Client: The target is dihydrofolate reductase from Vibrio: MITIISAVDSKFAIGKGNKLPWNCPSDLKFFKRETLNKIIVMGANTWDSLSKYTRPLPDRINCVLSKSELVLPDGVMHFRSLEEVLNLAEANDVYIIGGAGVYRQFVDFCDRMILTHLDIEVVDADTFFPKFTPVSAKKITSGVDEASGIGYEIIEYKMK

My starting minibinder is: SREREIKRIIRRRRPKYYKRLRRALKEYAEENGGIDPRLYAMMMSLIDKAEEAFRRAVASGDDDIFSEASDRLYILLWLLMNGNDDALRKLAQ

Computed backbone of the complex, before any changes:
């Protein structure tokens, strides 16, 4: 099963200057708990954006999808093609965690999307989540993050 | 099951992760001009609590224990490493 997971602003922005343009601890906690004990797949740019002190993300099997040669720590998998990830997903729950290029590759192949919709608009965002057409939608939860004051709604979209 | 095998791989790696994380936090402080001593002590305590919760889960045969310590540690690490001092100070209190 392939799940795309992301946070988006009101205009479906996901980044600015190769950084996450917000800090929402409630979304971080949800992301950790949703991906815990799962296989996570990310692009090389997303891997590079993770702090060198804390990557790979703990308690998950980290996979990097890139055609380029990479030097990766022990226990981090390297996939060079979409097809390799599709084969992995035949027997495993796989979470696609970004960035935009990887989301675009998987939007037509994923079984579901779990999106955190943040009630903000990022000024001068340069990276956006791809357009998609879900079969159905279900609210998982909503709230206001106390630390940031950001309102959020977490929605599961079924794509098949 | 494949899910059970993945959980076994992750569980085997977790003790090494806590050791590596303590080292990484020290290295971060040394390379970035220090870290607030109270925050450093809190994060080290959260690592100890997360590791203890893991040991109890293994001892009781429980596969899916979430701990408040591990959640708070994950958030604080992310805020620290991404340089969000205002949010970090608020959550560290």

Consultant: Nothing here is measured; all structures and effects on binding are computed predictions.

Client: The first variant swaps binder Arg2 to Ser, Ile10 to Val and Ala24 to Asn. On the target, these respectively graze Ala91 and Asn92, contact Asn37 and Asp59 through Ile61, and touch Tyr53. Before I order it, does it hurt binding?

Consultant: No, it is predicted to help, and becomes the parent. Val10 keeps the same neighbours, Ser2 grazes target Asn92, and Asn24 adds a hydrogen bond to target Tyr53's backbone. That bond, impossible for alanine's side chain, may contribute, though no swap is isolated.

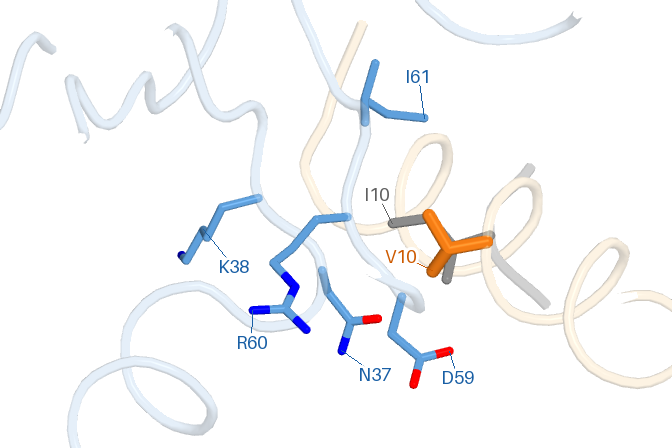
Ile10 to Val near target Asn37 and Ile61, with the old side chain gray, the new orange and target residues blue. Here and below, any dashes link polar atoms that lie close in one sampled model; the text counts only contacts that most of the models share.

Client: Binder Ser70 hydrogen-bonds to target Lys32, and binder Ile75 rests against target Pro25. Swapping Ser70 to Asp and Ile75 to Leu would impair recognition. True?

Consultant: True, predicted recognition is impaired, so the parent stays. Leu75 still meets target Pro25, but Asp70 only brushes target Lys32. An opposite charge apparently cannot replace a well-placed hydrogen bond.

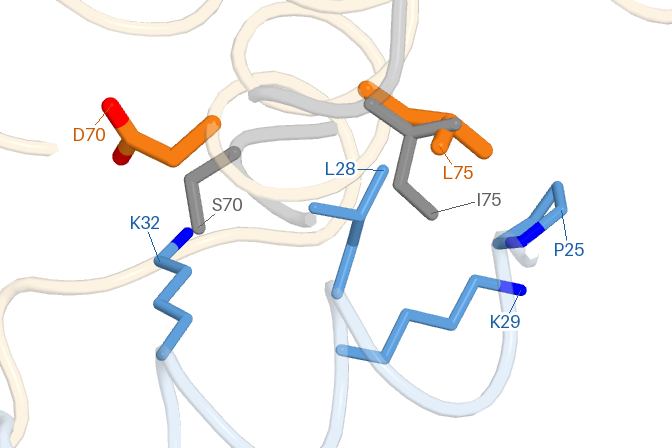
Ile75 to Leu and Ser70 to Asp beside target Pro25 and Lys32.

Client: Binder Phe66 lies against target Arg33 and Leu36. Does swapping Phe66 to Tyr, Ser70 to Gln and Ile75 to Tyr weaken or strengthen association?

Consultant: It weakens the modelled association. Tyr66 hydrogen-bonds to target Asn37 and Tyr75 retains target Pro25, but Gln70 loses the bond to target Lys32. Binder Tyr74 and Trp78 lose target Leu28 and Leu20 respectively, suggesting that extra bulk unsettles their helix.

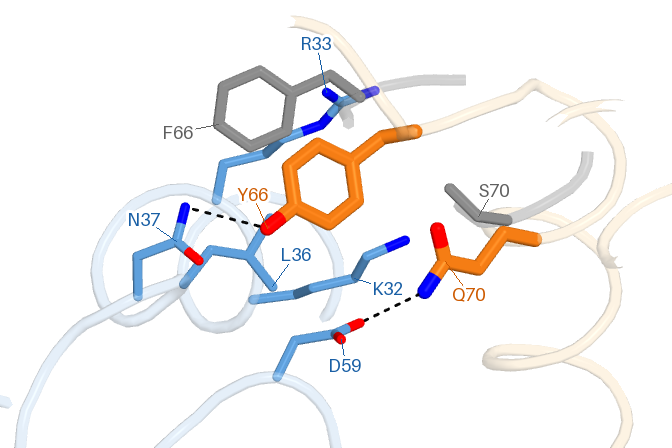
Phe66 to Tyr and Ser70 to Gln near target Lys32, Leu36 and Asn37.

Client: Would Asn24 to Lys with Ile75 to Met hurt binding? The old residues hold target Tyr53 and Pro25.

Consultant: Yes, predicted binding suffers badly. Lys24 bonds to the target backbone at Arg55 instead of Tyr53, Met75 adds target Lys29, and binder Leu77 leaves target Thr54. Long lysine may fit this loop poorly, though the contacts hardly explain so large a drop.

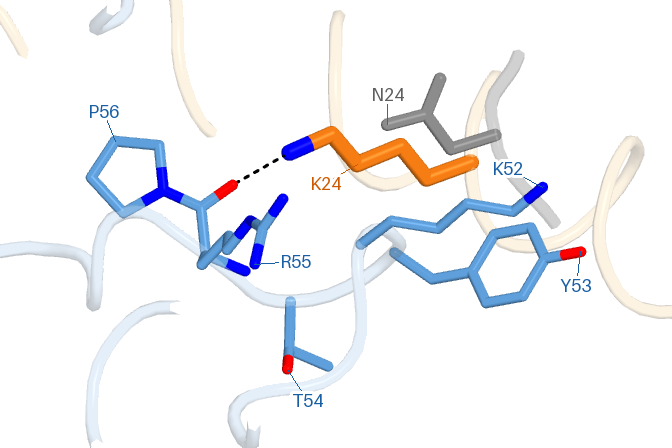
Asn24 to Lys beside target Tyr53 and Arg55.

Client: Now Glu3 to Arg, Ile6 to Leu, Asn24 to Ser and Met81 to Thr. Their current target partners are, respectively, Lys38 through a salt bridge; Asn37 through Ile39; Tyr53; and Ser51, Tyr53 and Thr54. Recognition would be impaired: true?

Consultant: True, and severely, in the prediction. No reliable binding arrangement emerges, so new contacts are unknown. Arginine may repel target Lys38, and the shorter residues may lose hold of the target's Tyr53 loop.

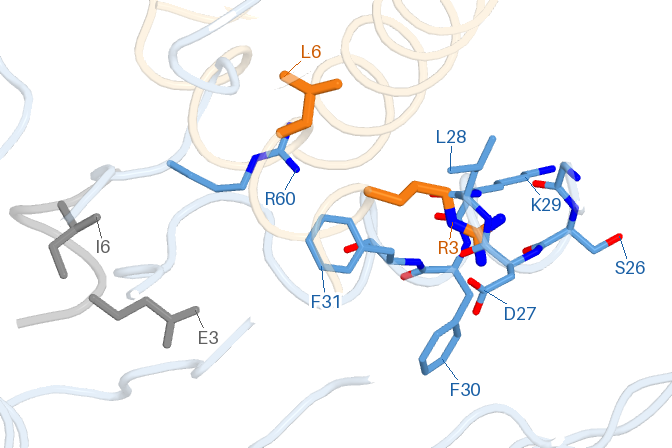
Ile6 to Leu and Glu3 to Arg, overlaid on the parent's pose, with target Pro25 through Phe31 and Arg60.

Client: Binder Ser1 has no lasting partner, while binder Asp71 touches target Lys29 and forms salt bridges with target Lys32 and Arg33. Do Ser1 to Gly, Asp71 to Pro and Met81 to Val weaken or strengthen association?

Consultant: They greatly weaken predicted association, leaving the binder's placement uncertain. Proline removes the charge and probably distorts the helix, while valine lacks methionine's reach.

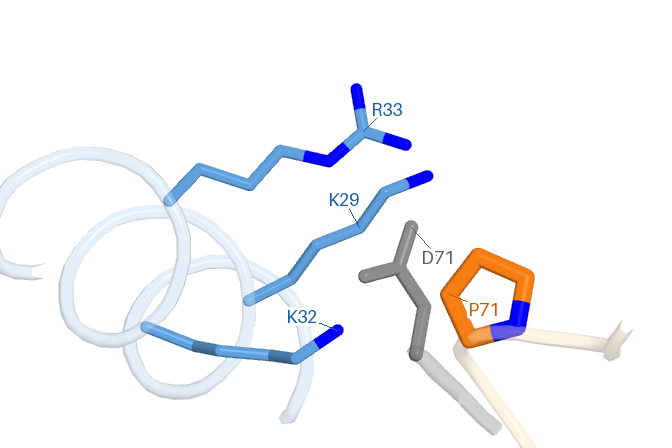
Asp71 to Pro, overlaid on the parent's pose, near target Lys29, Lys32 and Arg33.

Client: Consider Arg14 to Tyr, Tyr28 to Phe and Tyr74 to Phe. On the target, the first forms a salt bridge with Asp59, the second touches Tyr53, and the third meets Leu28 and Lys32. Before I order, does binding suffer?

Consultant: Yes, computed binding suffers greatly. Tyr14 has no stable contact, whereas both phenylalanines keep their partners and Phe74 adds target Phe31. The lost salt bridge is the likeliest cause.

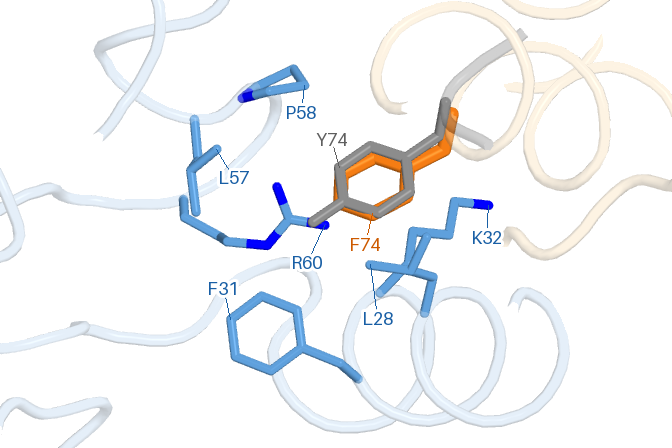
Tyr74 to Phe among target Leu28, Phe31 and Lys32.

Client: Binder Glu27 and Tyr28 touch target Tyr53; binder Arg23 and Ser67 lack regular partners. Arg23 to Ala, Glu27 to Gln, Tyr28 to Phe and Ser67 to Asn would impair recognition. True?

Consultant: Not true; recognition is expected to improve, making this the parent. Gln27 and Phe28 keep target Tyr53, Asn67 skims target Lys32, Arg33 and Leu36, and binder Asp71 now nestles against its salt-bridge partners. That closer fit may help, but no single swap can take credit.

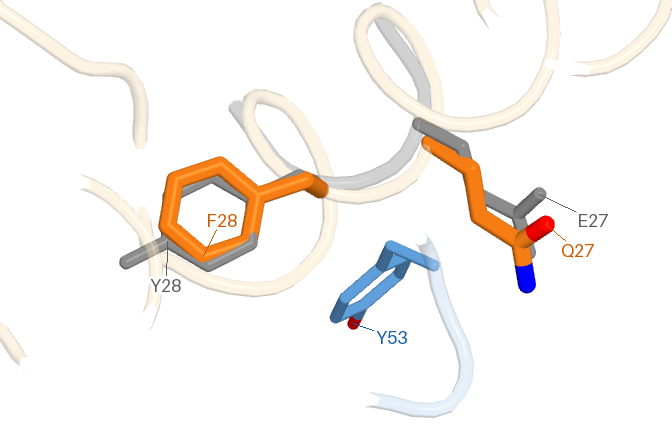
Tyr28 to Phe and Glu27 to Gln beside target Tyr53.

Client: Binder Glu3 now lies near the like-charged target Asp93, while binder Asp71 and Tyr74 both engage target Lys32. Do Glu3 to Tyr, Asp71 to Gln and Tyr74 to Phe weaken or strengthen association?

Consultant: They weaken it sharply in the model, with no trustworthy placement. Neutral glutamine cannot form salt bridges with target Lys32 and Arg33, a plausible cause.

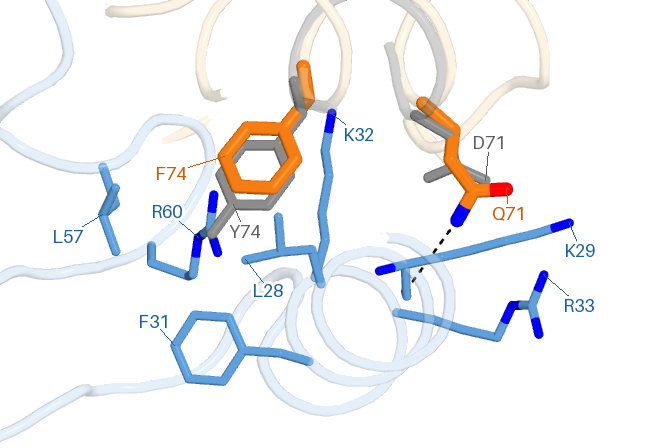
Tyr74 to Phe and Asp71 to Gln near target Phe31, Lys32 and Arg33.

Client: Binder Leu91 sits against target Pro25 and Ala147. Before Asp71 to Leu with Leu91 to Asp goes on the order sheet, does it hurt binding?

Consultant: Yes, predicted binding falls steeply. Leu71 keeps only target Lys29, and Asp91 disengages. Both look mismatched: a greasy residue faces positive charges, and a charged one faces a nonpolar patch.

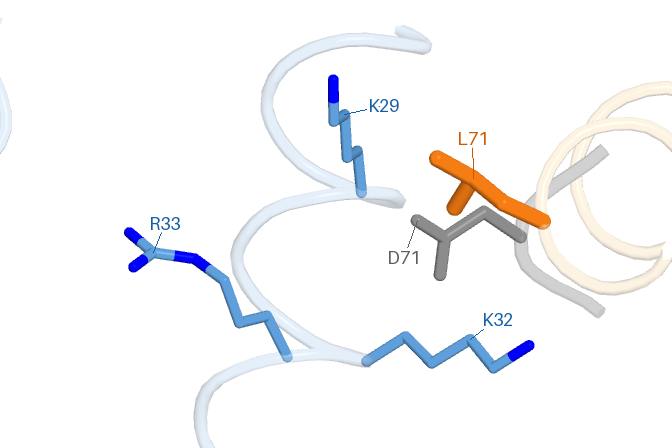
Asp71 to Leu beside target Lys29, Lys32 and Arg33.

Client: Take Glu3 to Ala, Phe66 to His and Ile75 to Ala. On the target, these respectively neighbour Asp93, graze Asp59, and contact Pro25 and Lys29. Recognition would be impaired: true?

Consultant: True, modelled recognition is much poorer. His66 still grazes target Asp59, but neither alanine holds a contact. Losing isoleucine's nonpolar bulk may outweigh any relief from charge repulsion.

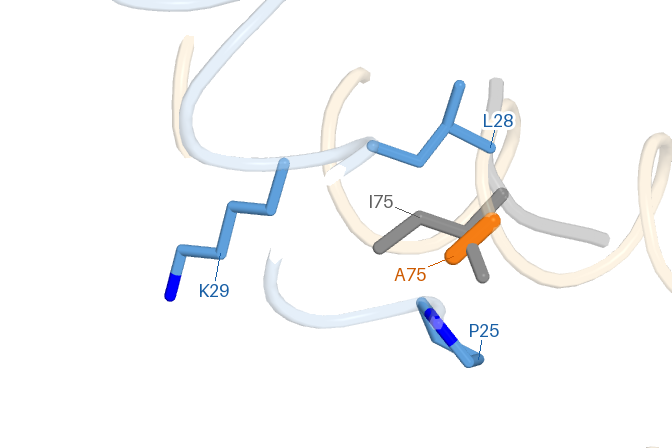
Ile75 to Ala near target Pro25 and Lys29.

Client: Returning to the two residues beside target Lys32, do Asp71 to Lys and Tyr74 to Phe weaken or strengthen association?

Consultant: They drastically weaken predicted association, and no dependable complex emerges. Target Lys32 and Arg33 probably repel the new lysine.

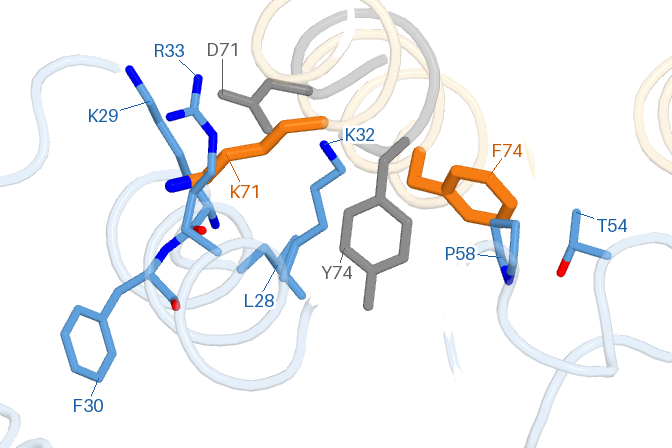
Tyr74 to Phe and Asp71 to Lys, overlaid on the parent's pose, near target Leu28, Lys32 and Arg33.

Client: Binder Tyr74 touches target Leu28 and Lys32, and binder Ala87 has no settled contact. If I order Tyr74 to Phe with Ala87 to Leu, does binding suffer?

Consultant: No, predicted binding improves, and this becomes the parent. Phe74 meets target Phe31 and Lys32, while Leu87 reaches target Pro25, Ala147 and Ser148, plausibly burying surface that alanine cannot. Either swap may contribute, and the earlier losses involving Phe74 probably reflect its companion swaps.

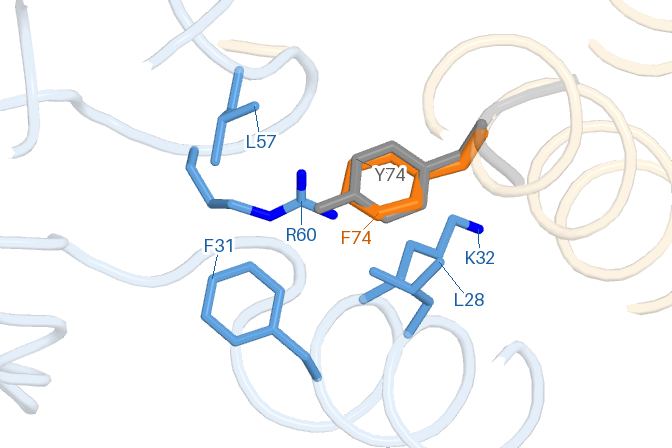
Tyr74 to Phe beside target Leu28, Phe31 and Lys32.

Client: Binder Ile6 contacts target Asn37, Ile39 and Ile61; binder Arg13 hydrogen-bonds to target Gly75's backbone. Ile6 to Leu with Arg13 to Tyr would impair recognition. True?

Consultant: True, the predicted loss is large. Leu6 loses target Asn37, and Tyr13 touches target Gly75 without the bond. Both altered branching and the missing bond could matter.

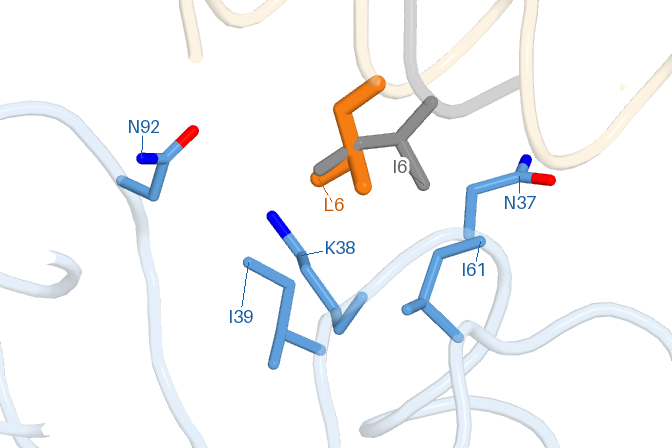
Ile6 to Leu among target Asn37, Ile39 and Ile61.

Client: Binder Arg14 pairs with target Asp59. Do Ile6 to Thr and Arg14 to Glu weaken or strengthen association?

Consultant: They weaken computed association. Thr6 touches target Lys38 and Ile61 but loses target Asn37 and Ile39. Glu14 bonds to target Asp59's backbone yet brings like charges together, probably a poor trade for a salt bridge.

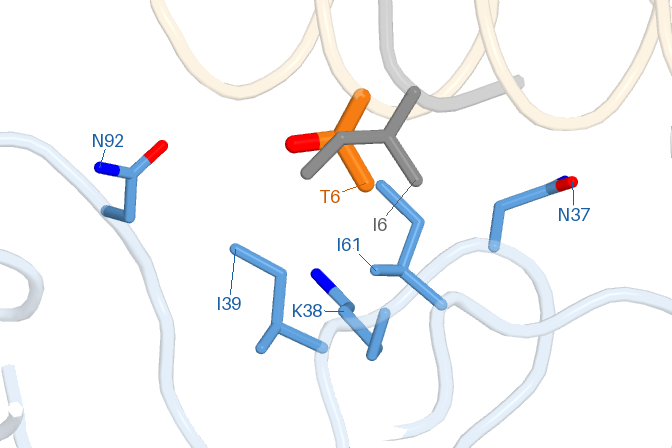
Ile6 to Thr near target Lys38, Ile39 and Ile61.

Client: Consider Glu3 to Pro, Phe66 to Leu, Ser70 to Gln and Leu77 to Met. On the target, these respectively pair with Lys38, brush Asp59, hydrogen-bond to Lys32 and touch Thr54. Before I order, do they hurt binding?

Consultant: Yes, binding is expected to suffer. Pro3 and Leu66 lack stable contacts, Met77 only skims target Thr54, and Gln70 moves its hydrogen bond to target Asp59. Binder Ser2 loses its bonds to target Ala91 and Asn92, perhaps because proline disturbs the helix's start.

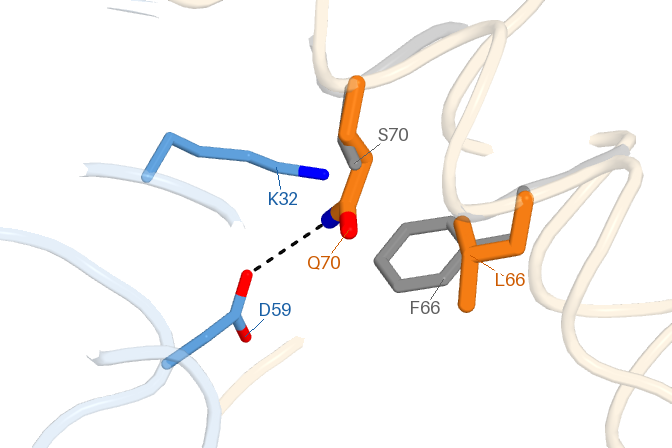
Ser70 to Gln and Phe66 to Leu near target Lys32 and Asp59.

Client: Which design comes out best?

Consultant: The one carrying Arg2 to Ser, Ile10 to Val, Arg23 to Ala, Ala24 to Asn, Glu27 to Gln, Tyr28 to Phe, Ser67 to Asn, Tyr74 to Phe and Ala87 to Leu. It is predicted to be far better than the start, with a confidently modelled interface: SSEREIKRIVRRRRPKYYKRLRANLKQFAEENGGIDPRLYAMMMSLIDKAEEAFRRAVASGDDDIFNEASDRLFILLWLLMNGNDDLLRKLAQ

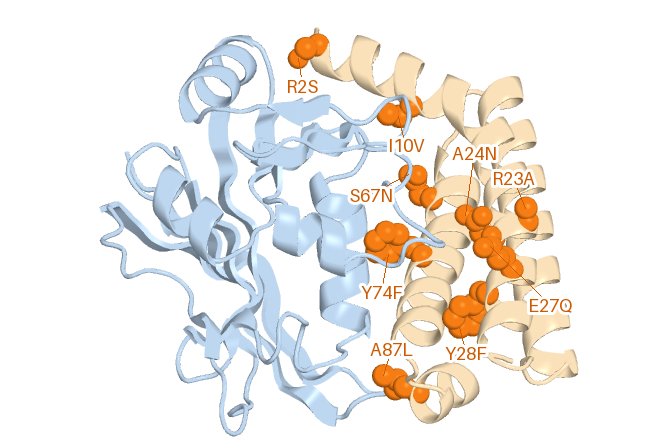
The final complex, with the target pale blue, the binder pale orange and changed side chains as orange spheres.

Client: What does this target want from a binder?

Consultant: The predictions favor complementary charges: binder Asp71 against target Lys32 and Arg33, and binder Arg14 against target Asp59. They also favor hydrogen bonds from binder Ser70 to target Lys32, and from binder Asn24 and Arg13 to the target backbone.

Elsewhere they favor fitted nonpolar side chains: binder Ile6 and Val10 around target Ile61, binder Phe74 against target Phe31, binder Met81 along the target's Tyr53 loop, and binder Ile75, Leu87 and Leu91 around target Pro25.

On the binder, they argue against removing or reversing the charges at 14 and 71, enlarging Ser70, replacing Ile6 or Ile75, shortening Met81 or charging position 91. Since every variant combines swaps, each preference remains an inference.